# Side-chain changes in a minibinder against a Campylobacterales HTH protein

The target was an HTH cro/C1-type domain-containing protein from Campylobacterales.

Target sequence: MTRKDLINKIQTRRKKLNITIENLSKISHIGTRTLNRFLSGDDVKLSTIEKITQTLGLDFAGNEVVKLKDLMEKRANKKAIFLASLVQGTSSLEMQGLDKDGIENIISNFKQELLNGQYKDKLWVA

Starting binder sequence: SKSDEQFELLLKLFNSASPIVISVKKKYKEAKKKIKGDDDDKEELKKYKKQINILILLLLILARIMEREAEKNNDEEKEDVVEEAAKVLEELKN

This is the structural model for those sequences.
């Protein structure tokens, strides 16, 4: 396994997940310059490579550790949890009039639109 | 009917969430005026921006689902409601 081979596996994975370079930078907490340096073949810290591969569900050899569907579901769940936190954290707002089952149904529809619907290109927006 | 109940729930959530966007945008604007450039100020602005973005995404998805329901039932009254929601959403994006 060469560094070039790892970079190619990372790029293939990123494209399959439909993650832009900008969004990968934001989600992995790596500056865009550093990420582009790595992808062009420049030397970077091992911790930088670790952040990239962990974000994409890969090991250090570029092999799949988390299945593509499971990684996408995890991402959709993270966004859904954040949305639920906003709704529950607004104790004095009009959203208090919504029942629990209704909110769960809306959260489920939210996830499905991000995974399989018209808004799947928004899944990885930070 | 079940379909009407689902549409009303979606509309209720849309109408409840849209004022929150206005409130968070106000907090964002106020925080931006007080920024002195330190890292805590920048993190607060990122927090509000993230909240606005996820709420706008929710409103977009709700409007889309309501639109599908109105078209599916060929319900002109629901189609008018969806059109008004789209107008609100366009104003919130600005």
């Amino acid at each position: 396994m060469t560094r070039k081979d790892l970079i190619n596996k990372i790029q293939t994975r990123r494209k399959k997940l439909n993650i832009t370079i900008e969004n990968l930078s934001k989600i992995s907490h790596i500056g865009t310059r550093t990420l582009n340096r790595f992808l062009s073949g420049d030397d970077v810290k091992l911790s930088t490579i670790e952040k990239i591969t962990q974000t994409l569900g890969l090991d250090f050899a570029g092999n799949e550790v988390v299945k593509l569907k499971d990684l996408m579901e995890k991402r959709a769940n993270k966004k859904a949890i954040f949305l639920a936190s906003l709704v529950q954290g607004t104790s004095s707002l009009e959203m208090q009039g919504l029942d629990k089952d209704g909110i769960e149904n809306i959260i489920s529809n939210f996830k499905q639109e991000l995974l399989n619907g018209q808004y799947k290109d928004k899944l990885w927006v930070a | 009917s079940k379909s009407d109940e689902q549409f009303e729930l979606l509309l209720k959530l849309f109408n409840s969430a849209s004022p929150i966007v206005i409130s968070v945008k106000k907090k964002y604007k106020e925080a931006k005026k007080k920024i002195k450039g330190d890292d805590d100020d920048k993190e607060e602005l990122k927090k509000y921006k993230k909240q606005i973005n996820i709420l706008i995404l929710l409103l977009l998805i709700l409007a889309r689902i309501m639109e599908r329901e109105a078209e599916k039932n060929n319900d002109e009254e629901k189609e008018d409601v969806v059109e008004e929601a789209a107008k609100v959403l366009e104003e919130l994006k600005n």

All structures and effects described here came from computation, and none was measured in an experiment.

## Lys12 to Ile

The first candidate changed binder Lys12 to Ile, which was predicted to destabilize the complex. Lys12, in helix 1, had no consistent contact with the target, and with Ile there the model could not place the binder confidently. No lost contact explained this. Possibly the position suited a flexible, charged side chain better than a hydrophobic one. The starting design remained the parent sequence.

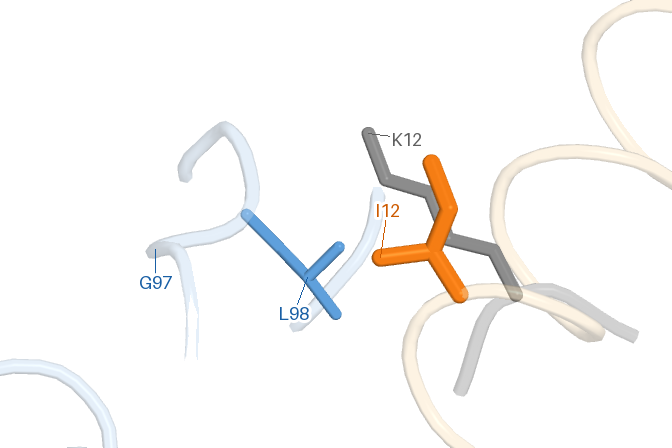
Binder Lys12 to Ile near target Gly97 and Leu98, with the old side chain in gray, the new one in orange and target residues in blue. Dashes in these pictures mark polar contacts in a single prediction; the discussion ignores those that don't recur across predictions.

## Leu10 to Met, Lys12 to Phe and Leu60 to Val

With Leu10 to Met, Lys12 to Phe and Leu60 to Val together, the binder was less likely to bind, by the model. Leu10 in helix 1 had rested against target Ile106, and Leu60 in helix 2 against target Tyr119, while Lys12 had no stable partner. The candidate gave no reliable binding mode. Two hydrophobic contacts and a charge were altered at once, so no single change could be blamed, and all three were dropped.

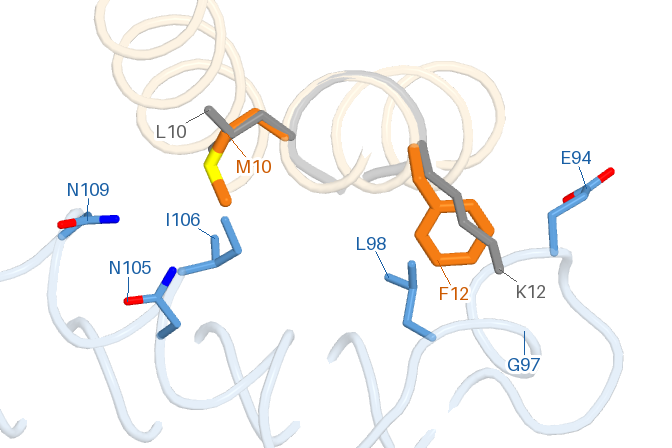
Lys12 to Phe and Leu10 to Met, overlaid on the earlier design's pose, with target Glu94, Gly97, Leu98, Asn105, Ile106 and Asn109.

## Ile20 to Val

Changing Ile20 to Val in helix 1 improved the modelled interface. Ile20 had made no lasting target contact, whereas Val20 sat against target Thr90. Elsewhere, binder Leu55 lost its contact with target Leu86. Valine is one carbon smaller than isoleucine, which may have let this part of the helix settle closer to the small threonine side chain. Val20 was carried forward in the new parent sequence.

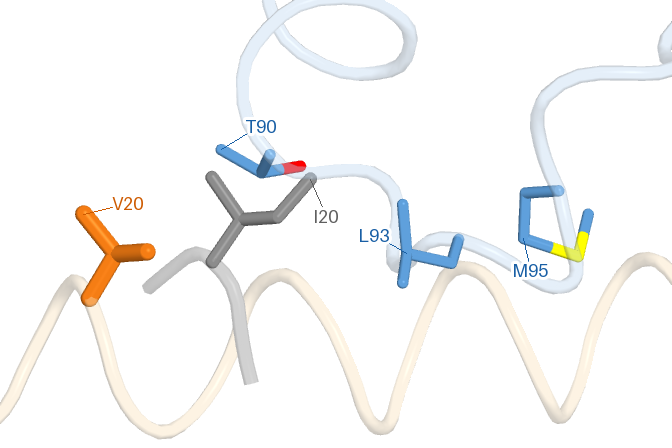
Ile20 to Val beside target Thr90, Leu93 and Met95.

## Arg64 to Asn

Arg64 to Asn, in helix 2, was computed to be unfavorable. The arginine had formed a hydrogen bond to target Gln118 and lain against target Tyr119, and the Asn candidate could not be docked with confidence. Asparagine can also form hydrogen bonds, but it is much shorter and uncharged, so it probably could neither reach Gln118 nor cover the tyrosine ring. Arg64 stayed.

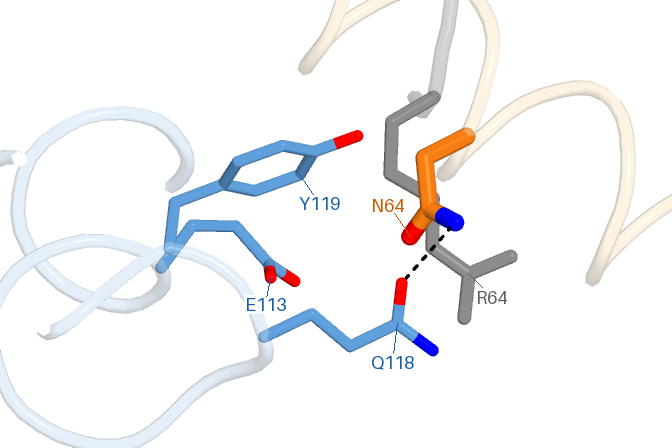
Arg64 to Asn with target Glu113, Gln118 and Tyr119.

## Leu58 to Trp

The modelled interface deteriorated when Leu58 in helix 2 was changed to Trp. The leucine had fitted against target Val87 and Phe110, and with tryptophan the binder's position became uncertain. A hydrophobic site does not necessarily have spare room, and the large, rigid indole ring was probably too bulky for this one. The parent sequence kept Leu58.

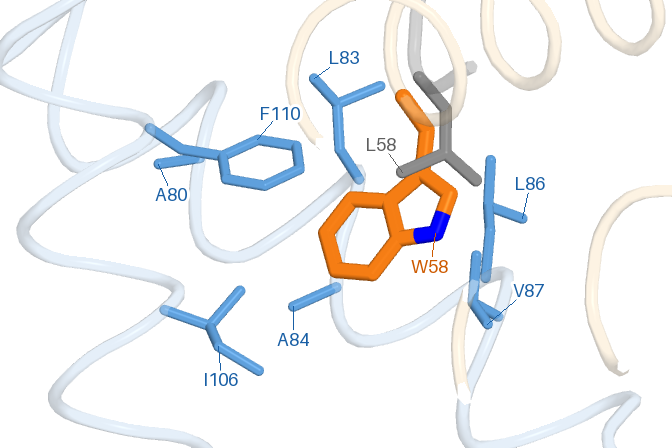
Leu58 to Trp among target Ala80, Leu83, Ala84, Leu86, Val87, Ile106 and Phe110.

## Lys12 to Leu

Lys12 to Leu was predicted to destabilize the complex severely. In the parent sequence, which now carried Val20, Lys12 touched target Met95. The Leu candidate had no dependable pose. Leucine suits helices and is a natural partner for methionine, so neither helix propensity nor this contact readily explained the result. As with Ile, the loss of a charged side chain may have mattered more. The change was discarded.

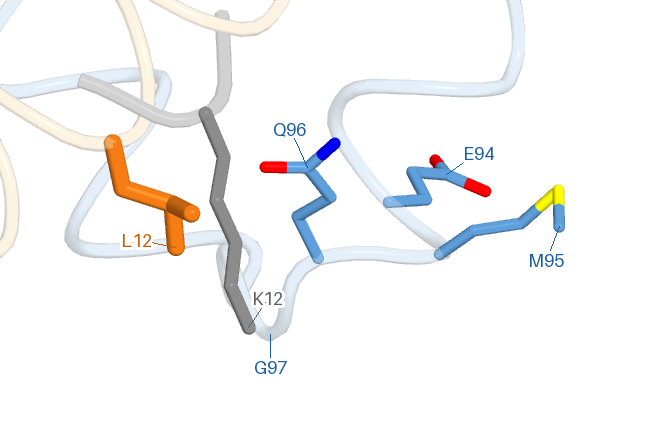
Lys12 to Leu next to target Glu94, Met95, Gln96 and Gly97.

## Leu9 to Pro

By the model, Leu9 to Pro made the binder less likely to bind. Leu9 in helix 1 had leaned on Leu98 in a target loop, and no trustworthy arrangement emerged for the Pro candidate. Proline has no backbone NH to donate to a helical hydrogen bond, so it may have distorted the helix as well as removing a hydrophobic contact. Leu9 was retained.

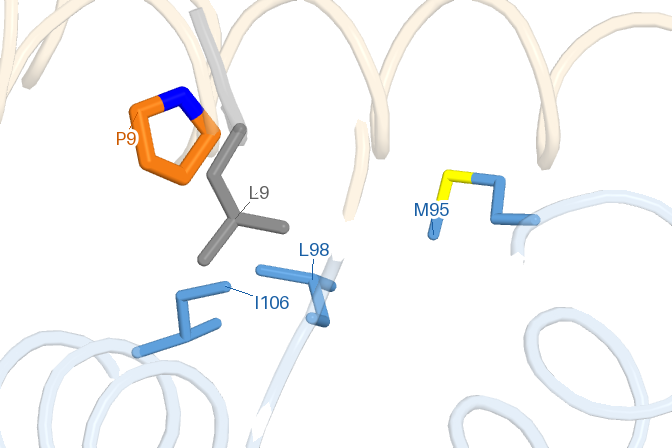
Leu9 to Pro with target Met95, Leu98 and Ile106.

## Ala17 to Pro

Ala17 to Pro, also in helix 1, was computed to be strongly unfavorable. Ala17 had only grazed target Thr90, yet without it the model could not settle on a complex. So slight a contact was unlikely to account for so large an effect. More plausibly, proline disturbed the backbone that positioned nearby interface residues such as binder Leu13 and Val20. The parent sequence was unchanged.

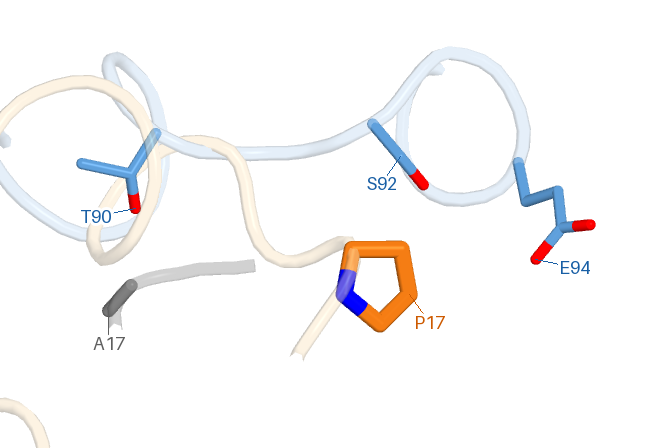
Ala17 to Pro, overlaid on the earlier design's pose, with target Thr90, Ser92 and Glu94.

## Leu60 to Gln

Leu60 to Gln, in helix 2, was predicted to stabilize the complex. Both side chains lay against target Tyr119, and the candidate added a contact between binder Leu58 and target Leu86. Glutamine can offer its methylene groups to an aromatic ring while turning its amide toward water, which may have suited the edge of the interface. The gain could also have come from a small shift of the helix. Gln60 joined Val20 in the parent sequence.

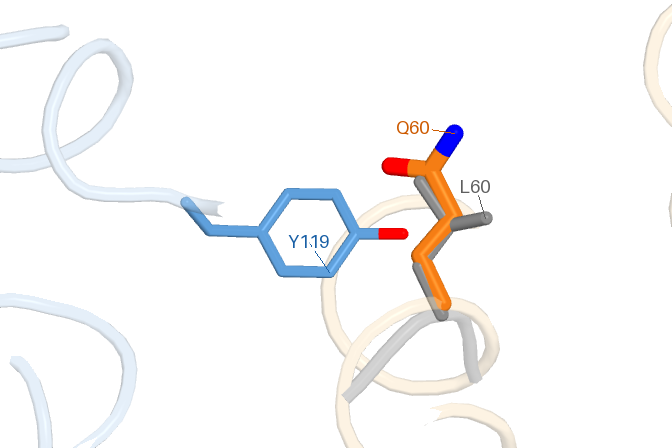
Leu60 to Gln against target Tyr119.

## Ile61 to Leu

The modelled interface improved greatly with Ile61 to Leu in helix 2. Ile61 had contacted target Phe110, Glu113, Leu114 and Tyr119, and Leu61 kept all of these except Leu114. Further along the helix, binder Arg64 gained a salt bridge and close contact with target Glu113, and binder Arg68 gained a hydrogen bond to target Asn109.

The two side chains are isomers, but isoleucine branches right beside the backbone and leucine one carbon further out. That difference in shape probably let the helix seat better and brought the arginines into reach of their partners. Leu61 was carried forward.

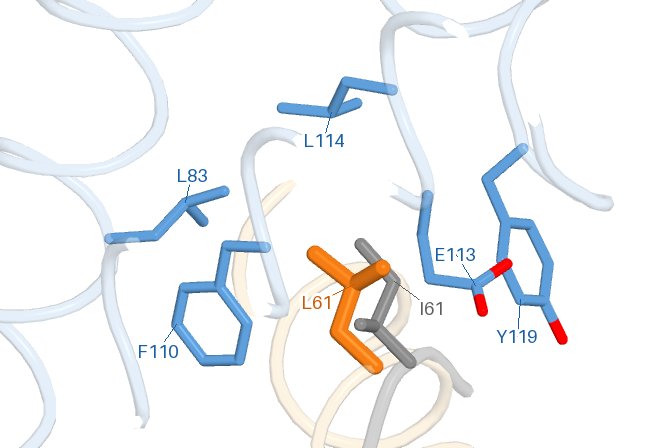
Ile61 to Leu with target Leu83, Phe110, Glu113, Leu114 and Tyr119.

## Glu90 to Lys

Binder Glu90 to Lys, in helix 3, was computed to be unfavorable. Neither side chain held a contact with the target, so the contacts offered no explanation. Reversing the charge might have affected the binder's own fold or its long-range electrostatics, though this was only a guess. Glu90 stayed.

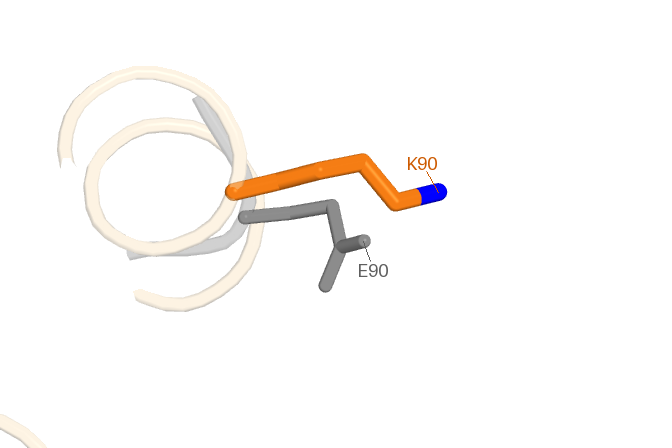
Binder Glu90 to Lys, with no target residue near enough to be drawn.

## Leu57 to Val, Gln60 to Ile and Arg68 to Lys

The candidate combining Leu57 to Val, Gln60 to Ile and Arg68 to Lys, all in helix 2, was far less likely to bind, by the model. Leu57 had touched target Tyr119 and Lys122, and Gln60 had touched Tyr119. Arg68 had made a hydrogen bond to target Asn109 and a salt bridge with Glu113. After the changes, no convincing placement was found.

Val and Ile are both beta-branched and less suited to a helix than the residues they replaced, and lysine lacks the broad guanidinium group that helps arginine engage two partners. Any of these could have contributed, and none of the changes was kept.

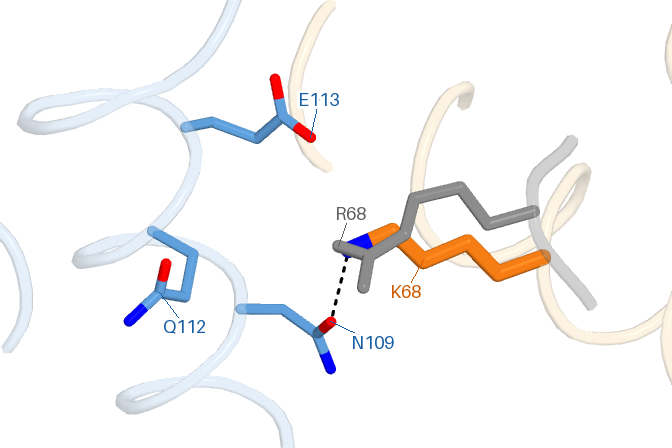
Arg68 to Lys with target Asn109, Gln112 and Glu113.

## Leu13 to Met, Ile54 to Ser and Leu62 to Val

Together, Leu13 to Met, Ile54 to Ser and Leu62 to Val were predicted to stabilize the complex. In helix 1, Met13 kept the leucine's contact with target Val87 and also reached Ile106. In helix 2, Ser54 still touched target Phe82 but gave up the isoleucine's contacts with Leu83 and Leu86, while Val62 met target Phe110 as Leu62 had.

Elsewhere, binder Gln6 gained a hydrogen bond to target Asn105, and binder Leu9 gained contacts with target Gly102 and Ile106. Binder Arg64 lost its side-by-side contact with target Gln118. A flexible methionine and two smaller side chains may have let helix 1 draw closer to the target, but their separate effects were unknown. All three entered the parent sequence.

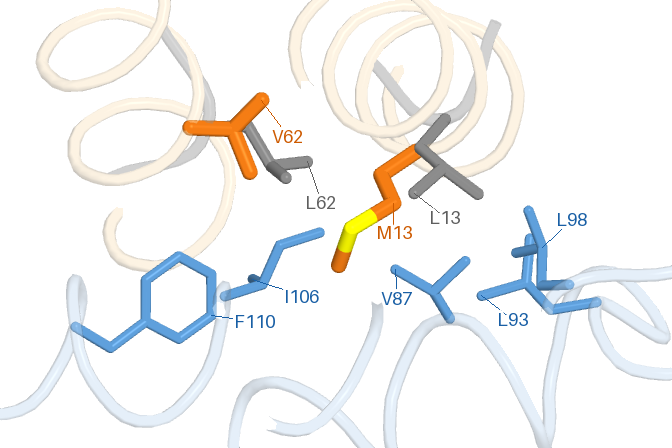
Leu13 to Met and Leu62 to Val with target Val87, Leu93, Leu98, Ile106 and Phe110.

## Ile65 to Val

Ile65 to Val, in helix 2, left the modelled interface about as good as before. Both side chains contacted target Asn109 and Phe110, although binder Arg68 lost its hydrogen bond to Asn109. The extra carbon of isoleucine apparently mattered little here. With no clear gain, the parent sequence kept Ile65.

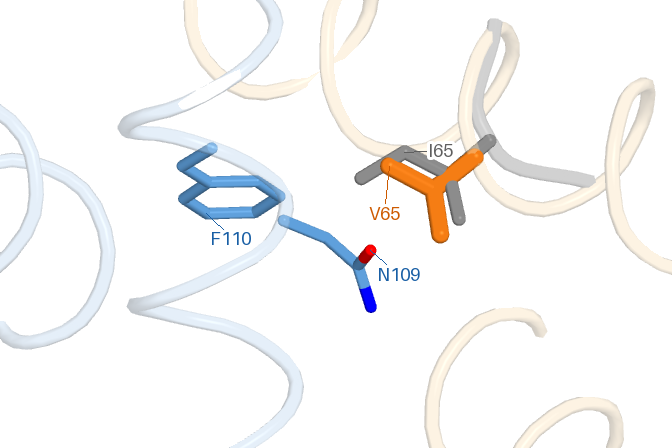
Ile65 to Val beside target Asn109 and Phe110.

## Lys12 to Ile in the updated parent sequence

Lys12 to Ile, made this time in the updated parent sequence, was computed to be highly unfavorable. Lys12 had no regular target partner, whereas Ile12 contacted target Phe110, Tyr119 and Lys122, with the binder in a different pose. In the parent sequence, helix 2 had covered those residues, so the new contacts came at the expense of the established arrangement. An added hydrophobic patch may have encouraged a competing, poorer way of docking. Lys12 was kept.

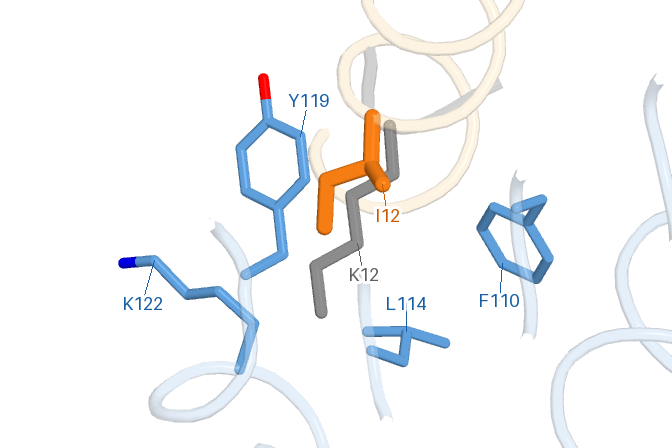
Lys12 to Ile, with the old binder overlaid on the new pose, near target Phe110, Leu114, Tyr119 and Lys122.

## Leu58 to Glu

With Leu58 changed to Glu, the modelled interface deteriorated sharply. Glu58 touched target Leu83, Val87 and Phe110, just as the leucine had. The contacts were the same, but they now put a carboxylate among nonpolar side chains, where it probably lost its water without gaining a charged partner. Along with the Trp result, this suggested that the site needed both the right size and nonpolar chemistry. The change was not adopted.

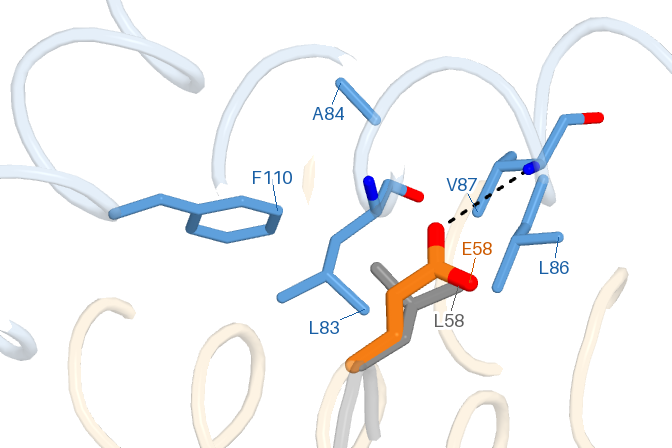
Leu58 to Glu with target Leu83, Ala84, Leu86, Val87 and Phe110.

## The resulting design

The best design overall carried Leu13 to Met, Ile20 to Val, Ile54 to Ser, Leu60 to Gln, Ile61 to Leu and Leu62 to Val. By the model, it was far more likely to bind than the starting design, and its interface was predicted with confidence.

Final binder sequence: SKSDEQFELLLKMFNSASPVVISVKKKYKEAKKKIKGDDDDKEELKKYKKQINSLILLLQLVARIMEREAEKNNDEEKEDVVEEAAKVLEELKN

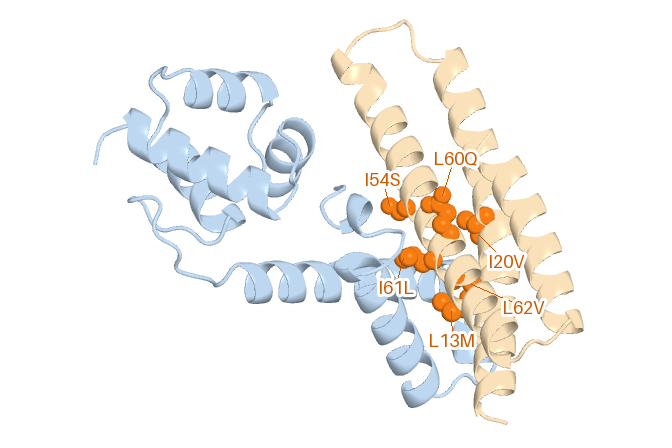
The whole final complex, with the target in pale blue, the binder in pale orange and side chains that differ from the start as orange spheres.

## What the predictions favored for this target

The predictions favored medium-sized hydrophobic side chains over the target's nonpolar surface. On helix 2, binder Leu58 covered target Leu83, Val87 and Phe110, and Leu61 fitted against Phe110, Glu113 and Tyr119 better than its isomer. Binder Leu55, Leu57, Val62 and Ile65 extended this face, with Val tolerated at 65. On helix 1, Leu9, Leu10 and Met13 gathered around target Ile106, and the small Val20 met Thr90.

Around that core, the model preferred long polar side chains. Binder Arg64 and Arg68 both paired with target Glu113 and formed hydrogen bonds to Gln118 and Asn109, respectively. Gln60 lay against target Tyr119, and Gln6 bonded to Asn105.

The computed results argued against a very bulky or charged residue at binder position 58, a short one at 64, proline at 9 or 17, and a charge reversal at 90. They also consistently favored Lys over hydrophobic residues at position 12, even though it made little direct contact with the target.